The target is a DNA-binding protein from Gammaproteobacteria.

Target sequence: MSIDQISLPKGVGPHAAKLLDAITGASTYEELNRAGGKAEGFVLGLESAKAIKSQIAESLYVAYDDAASNRAGELKG

Starting nanobody sequence: AVQLQASGGGFVQPGGSLRLSCAASGFTDSIYIRGWFRQAPGKEREFVSAIRLIGGITYYADSVKGRFTISRDNSKNTVYLQMNSLRAEDTATYYCAAKNLAHRILFRYDYWGQGTQVTVSS

This is the structural model for those sequences.
Amino acid sequence: MSIDQISLPKGVGPHAAKLLDAITGASTYEELNRAGGKAEGFVLGLESAKAIKSQIAESLYVAYDDAASNRAGELKG
Amino acid sequence: AVQLQASGGGFVQPGGSLRLSCAASGFTDSIYIRGWFRQAPGKEREFVSAIRLIGGITYYADSVKGRFTISRDNSKNTVYLQMNSLRAEDTATYYCAAKNLAHRILFRYDYWGQGTQVTVSS
């Protein structure tokens, strides 16, 4: 699932993409966990502030979770 | 609380097969991912495989792709790891784990089983 296909408020897209890059580029499980936590907080914040609807929040959670799980498979440990 | 029981480990020759099972009990309603990790003596614990309970999407470490298959039986609240073409480097204690909805994108599992030993030796 691509973050580019998710409709986001003006100015949010670049930050959302930066968080995804941090996940896909993580070099250790600790870095991955930290990047995932930042992305989780970002989505929670947007939804709690009503900047995005629940459907958009779910799409973001799925995209980040998929990226994190795939990256975990790429890391050796 | 959620309790996980891993079983099915054993001693096997290289090229052999084993099937691990992880039965879950307790309050499992919030669990959405079940996974397997392994740890060899003196090494860090590493990710092996996971399955999302909704949709059935699977994930695998590169080192096990094509040899291991994760599956589930929701009626028994049990996840399986079929391990084929086993190698000496697969020797480890295998832990099953579960992750609840509250931590959807954190790479951190909330519940852990005791582990089951897999030993691959010629």

All structures and effects on binding here are computed predictions, presumably reasonable but never measured.

The first round combines I33K in CDR1 with R104V in CDR3, and computed binding goes up. Where Ile33 only grazed the target's Asp65, lysine forms a salt bridge to it and a hydrogen bond to Ser69. Val104 gives up arginine's salt bridge to target Glu58 and, in a shifted pose, lies against Gly36, Glu40, Tyr64 and Asp65. Neither edit can be credited alone, and both enter the working design.

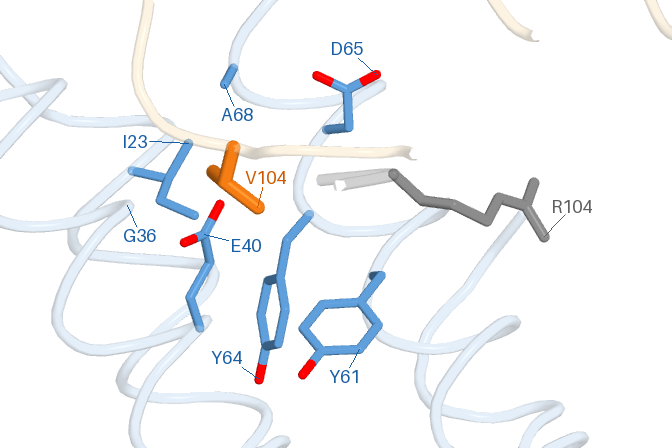
R104V, with the old binder laid onto the new pose, the old side chain gray, the new one orange, and target residues including Glu40, Tyr64 and Asp65 blue. Only one of the repeated predictions is pictured each time, with dashes for its possible hydrogen bonds; some don't hold up in repeat predictions, and the text doesn't count them.

With L106Q in CDR3, the design ranks worse. Leucine rested against the target's Tyr29 and Ala72, whereas glutamine leaves Tyr29 and hydrogen-bonds to Ser69. The binder's framework also loses contacts with Tyr29, so poorer coverage of that ring may be the cost.

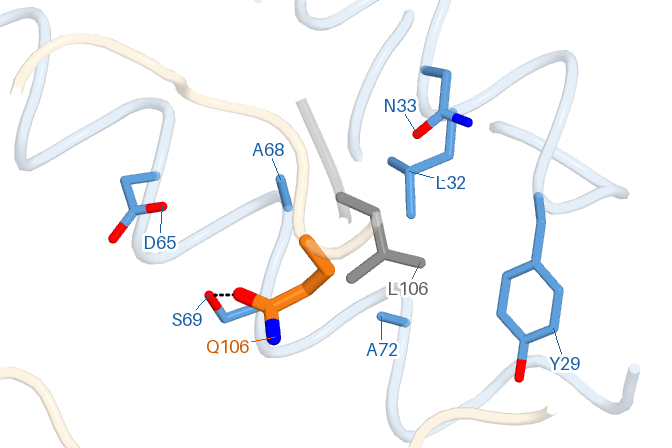
L106Q near target Tyr29, Ser69 and Ala72.

Pairing K33R with R108G in CDR3 sends computed binding sharply down. Lys33 and Arg108 had formed salt bridges to the target's Asp65 and Glu40, respectively. The variant cannot be placed reliably, so there are no new contacts to interpret.

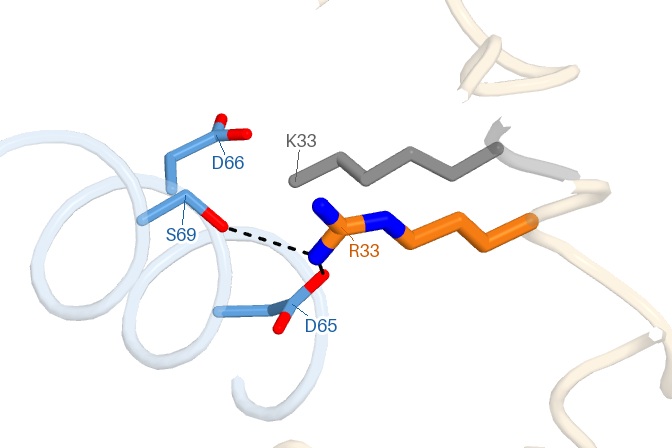
K33R beside target Asp65, Asp66 and Ser69.

The next round joins V104R to L106Q and ranks far better. The pose shifts, and Arg104 lies against the target's Tyr61 while pairing with Glu58. Gln106 now hydrogen-bonds to target Asn33, touches Gly37 and makes a backbone hydrogen bond with Glu40. Since L106Q alone was unfavorable, its effect probably depends on its neighbors and the pose. Both edits join the working design.

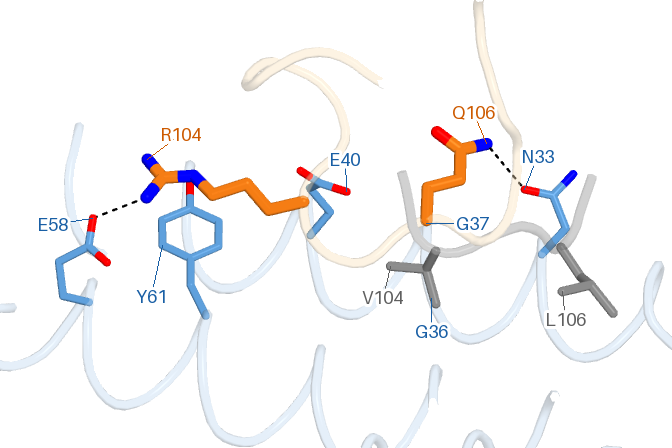
V104R and L106Q near target Asn33, Glu40, Glu58 and Tyr61, with the old binder laid onto the new pose.

Computed binding falls steeply with R104L and F107V. Leu104 still meets the target's Tyr61 but has no charge to offer Glu58. Val107 keeps phenylalanine's contacts with target Leu32 and Asn33, yet no longer reaches Tyr29 or Ala72. Either loss in CDR3 could matter.

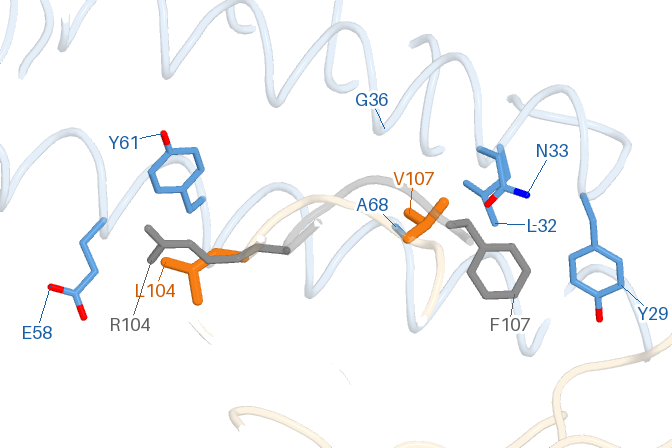
F107V and R104L among target Tyr29, Leu32, Glu58 and Tyr61.

Y59Q, in CDR2, ranks far worse. Tyrosine hydrogen-bonded to the target's Asp66 and spread across Asp66, Ser69 and Asn70, while glutamine retains only Ser69. A flexible amide seems a poor substitute for a broad ring on this helix.

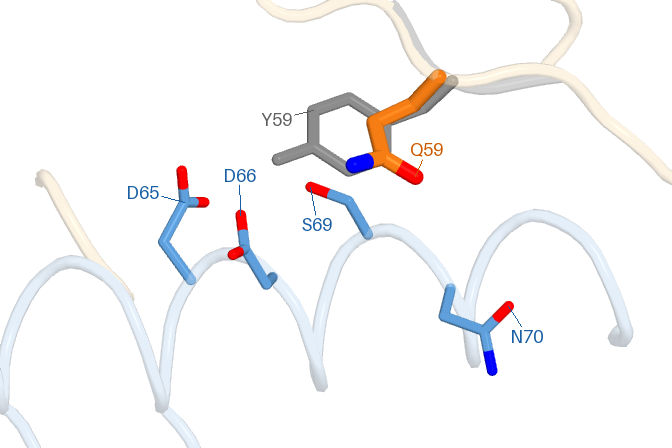
Y59Q facing target Asp66, Ser69 and Asn70.

R104Q alone lowers computed binding greatly. Glutamine preserves the contact with target Tyr61 but loses the Glu58 salt bridge and the backbone hydrogen bond with Glu40. The binder's Gln106 also lets go of Asn33, suggesting that arginine helps seat the surrounding loop.

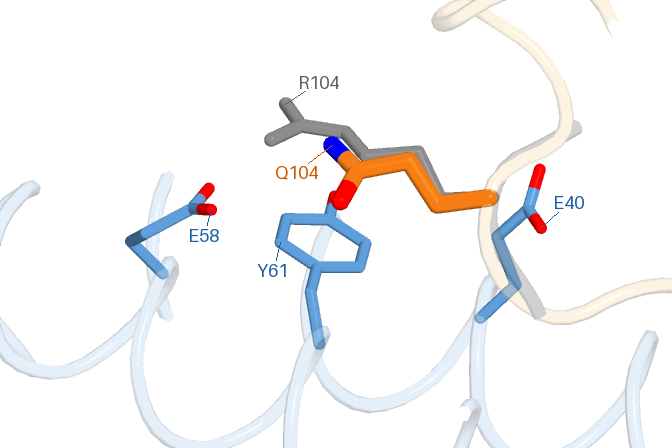
R104Q with target Glu40, Glu58 and Tyr61.

When K33R is combined with R52L in CDR2, the design ranks far worse. Arg52 had only brushed the target, while Lys33 bonded to its Asp65 and Ser69. No dependable pose emerges. Both variants carrying K33R behave this way, which casts suspicion on the bulkier arginine without isolating it.

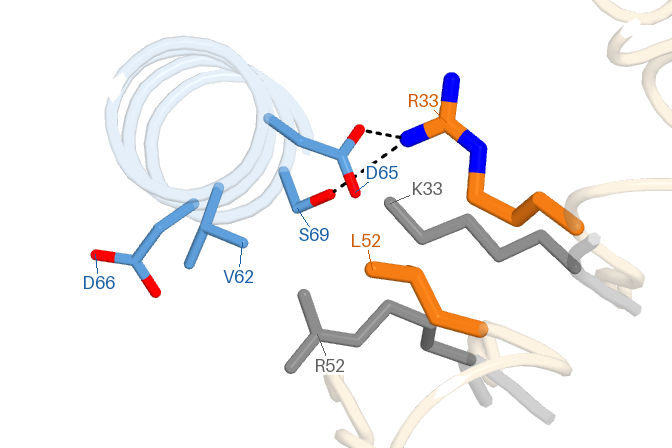
K33R and R52L near target Val62, Asp65, Asp66 and Ser69.

Y32V in CDR1, together with Y59M, brings a large drop in computed binding. The binder's Tyr32 and Tyr59 had hydrogen-bonded to the target's Asp65 and Asp66, respectively. Neither replacement has a hydroxyl to do so, though the new pose is too uncertain to read.

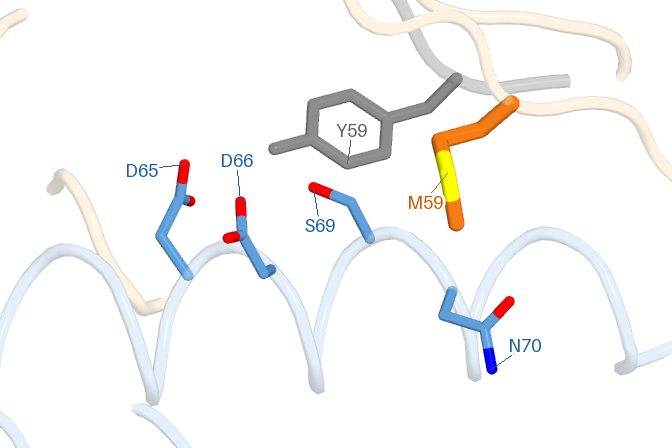
Y59M beside target Asp66, Ser69 and Asn70.

A round with Q106L and R108G ranks far worse. Leu106 keeps the backbone bond with target Glu40 but loses the hydrogen bond to Asn33. Gly108 gains a backbone bond to that asparagine, which arginine scarcely touched. The lost polar contact or a looser loop might be responsible.

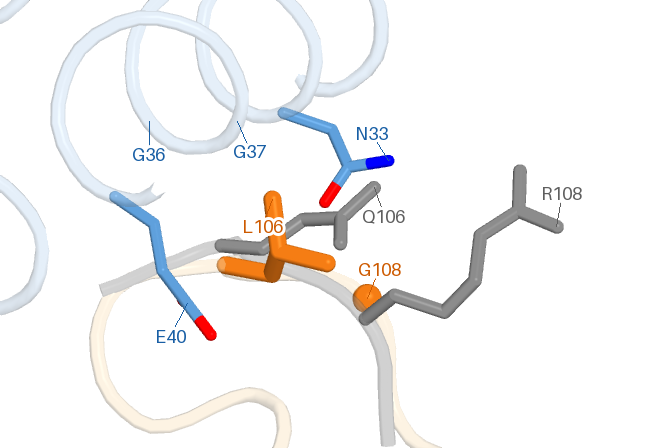
Q106L and R108G near target Asn33, Gly37 and Glu40.

Under Y32G and R104K, computed binding goes far down. Gly32 loses tyrosine's hold on the target's Asp65, and Lys104 merely skims Glu40, leaving Glu58 and Tyr61. In this pairing, positive charge alone does not reproduce arginine's contacts.

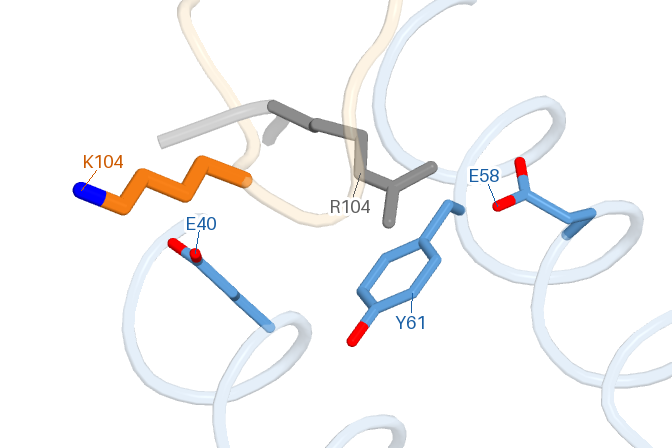
R104K with target Glu40, Glu58 and Tyr61.

Q106A leaves the ranking about level. Alanine gives up the contacts with target Asn33 and Gly37 but retains the backbone bond with Glu40, and the binder's Phe107 gains a backbone bond to Asn33. The amide thus appears dispensable, although the working design keeps Gln106.

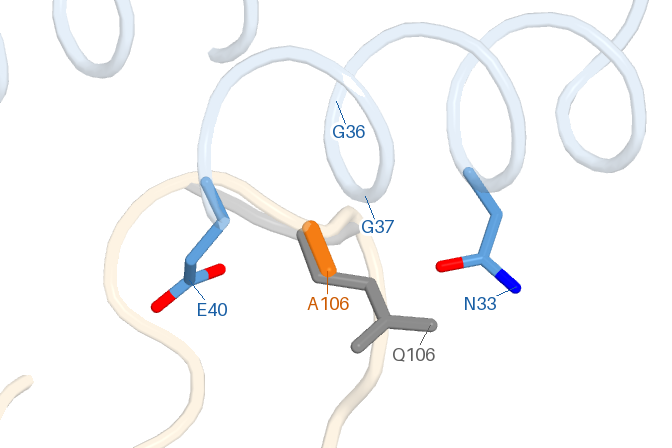
Q106A beside target Asn33, Gly37 and Glu40.

The variant carrying Y59N and F107N ranks far worse. Small amides replace the rings that covered the target's Asp66, Ser69 and Asn70 and its largely nonpolar patch around Tyr29, Leu32 and Ala72. The prediction settles on no trustworthy arrangement, plausibly because so much packing surface is removed.

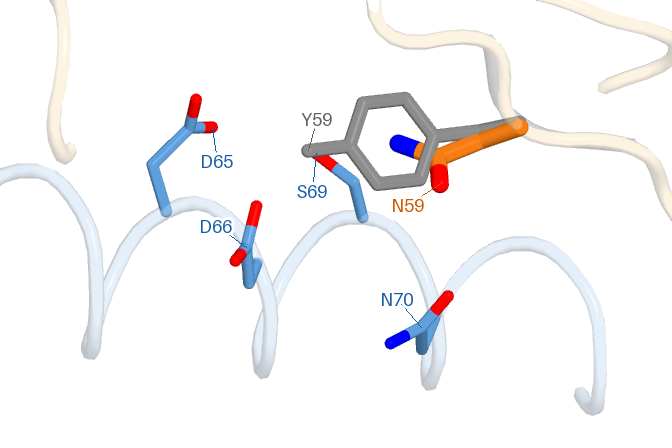
Y59N laid onto the earlier pose, near target Asp66, Ser69 and Asn70.

R52Y with R104Y cuts computed binding heavily. In a different pose, Tyr52 contacts the target's Glu58 and Val62 and hydrogen-bonds to Asp65. Tyr104 leans on Glu40 without arginine's links to Glu58 and Tyr61. The new CDR2 contacts apparently do not make up for the rearrangement.

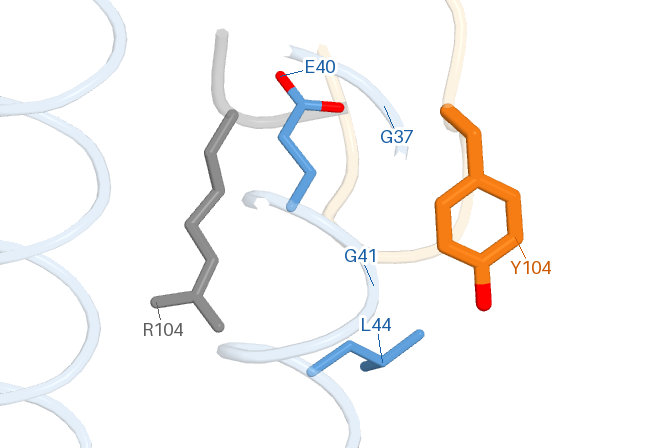
R104Y near target Gly37, Glu40 and Leu44, with the old binder laid onto the new pose.

Q106G ranks far worse. Glycine loses glutamine's contacts, including the backbone bond with target Glu40 that alanine preserved, and the binder's Phe107 slips off Leu32. Even a methyl side chain may restrain the loop in a way glycine cannot.

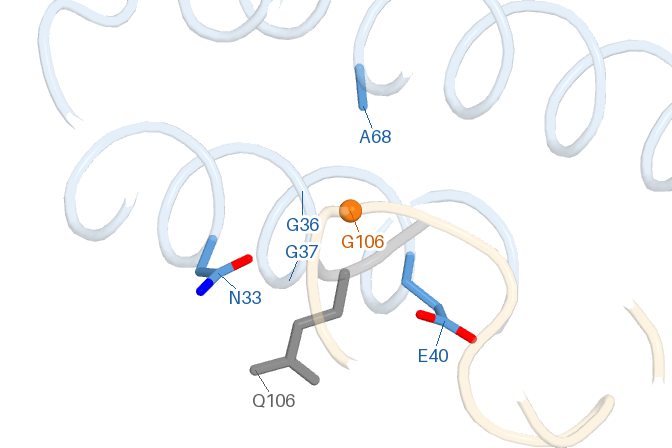
Q106G among target Asn33, Glu40 and Ala68.

With G55D in CDR2, computed binding goes up. Neither residue makes lasting contact with the target. Elsewhere, the binder's Arg52 gains a salt bridge to target Asp66, while Tyr32 releases Asp65. An indirect effect on the loop is possible, but the contacts do not settle the cause. Asp55 enters the working design.

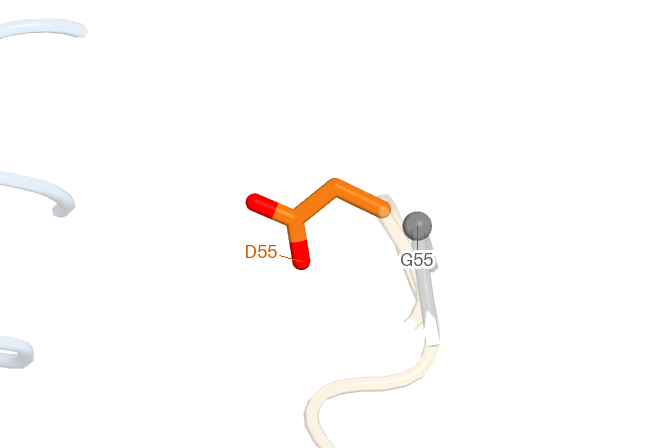
G55D, with no target residue close enough to draw.

Tried on this new background, Q106G again drives computed binding far down. The hydrogen bonds to target Asn33 and Glu40 disappear, and the framework's Phe47 no longer rests on Tyr29. The repeat supports the idea that position 106 needs a side chain.

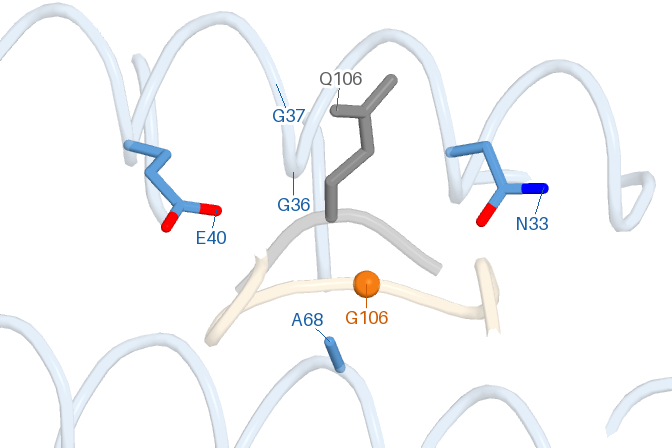
Q106G in the Asp55 background, near target Asn33, Gly36 and Glu40.

H103R and R108H, both in CDR3, leave computed binding essentially unchanged. Before and after, position 103 only grazes the target's Glu40 and position 108 its Asn33. These peripheral sites seem to tolerate the exchange, which is not carried forward.

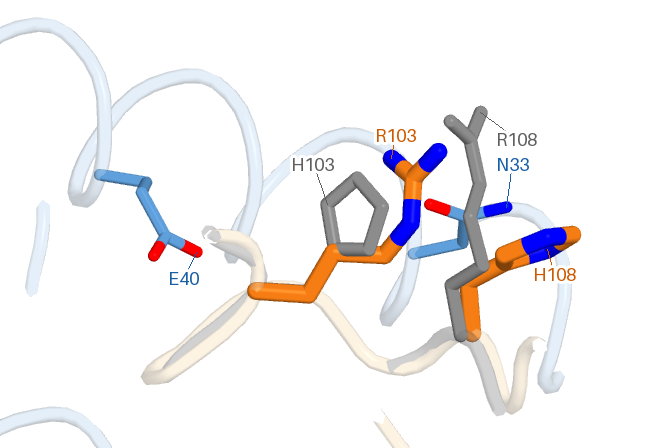
H103R and R108H beside target Asn33 and Glu40.

Combining L101F and R104G in CDR3 gives a design that ranks far worse. Phe101 loses leucine's already faint contact with target Glu40. Gly104 loses Tyr61 and the backbone bond with Glu40, and the neighboring Ile105 withdraws from target Ala39 and Glu40. This fits a role for arginine in seating the loop, though the edits are not separated.

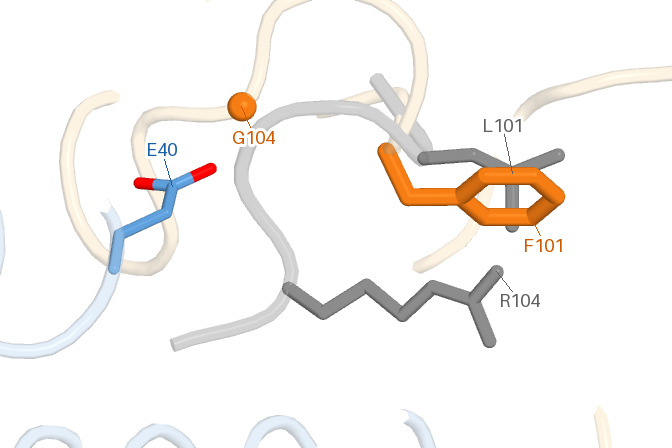
R104G and L101F near target Glu40, with the old binder laid onto the new pose.

The best design overall carries I33K, G55D and L106Q, with Arg104 as it began. It ranks far better than the start, and its interface is predicted with confidence.

Final sequence: AVQLQASGGGFVQPGGSLRLSCAASGFTDSIYKRGWFRQAPGKEREFVSAIRLIDGITYYADSVKGRFTISRDNSKNTVYLQMNSLRAEDTATYYCAAKNLAHRIQFRYDYWGQGTQVTVSS

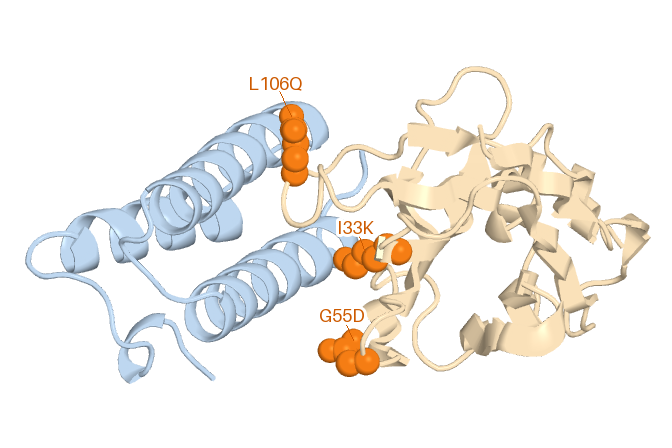
The whole final complex, with the target pale blue, the binder pale orange and the side chains that differ from the start as orange spheres.

The predictions favor a binder that meets the target's acidic Asp65 and Asp66 with positive charge, here from Lys33 and Arg52, and lays a tyrosine at position 59 along the same helix. Aspartate is preferred to glycine at nearby position 55, apparently indirectly. The binder's aromatic Phe47 and Phe107 cover the target's Tyr29 and Ala72, while nonpolar Ile105 sits against Ala39, Tyr61 and Tyr64.

In the final pose, the predictions favor arginine at binder position 104, which lies on target Tyr61 and makes a backbone bond with Glu40, although its Glu58 salt bridge does not persist. Position 106 accepts glutamine or alanine. The clearest things to avoid are glycine at 106 and glutamine at 59 or 104. Arginine at 33, glycine at 108 and smaller residues at 32 or 107 also look unfavorable, though only on the evidence of paired edits.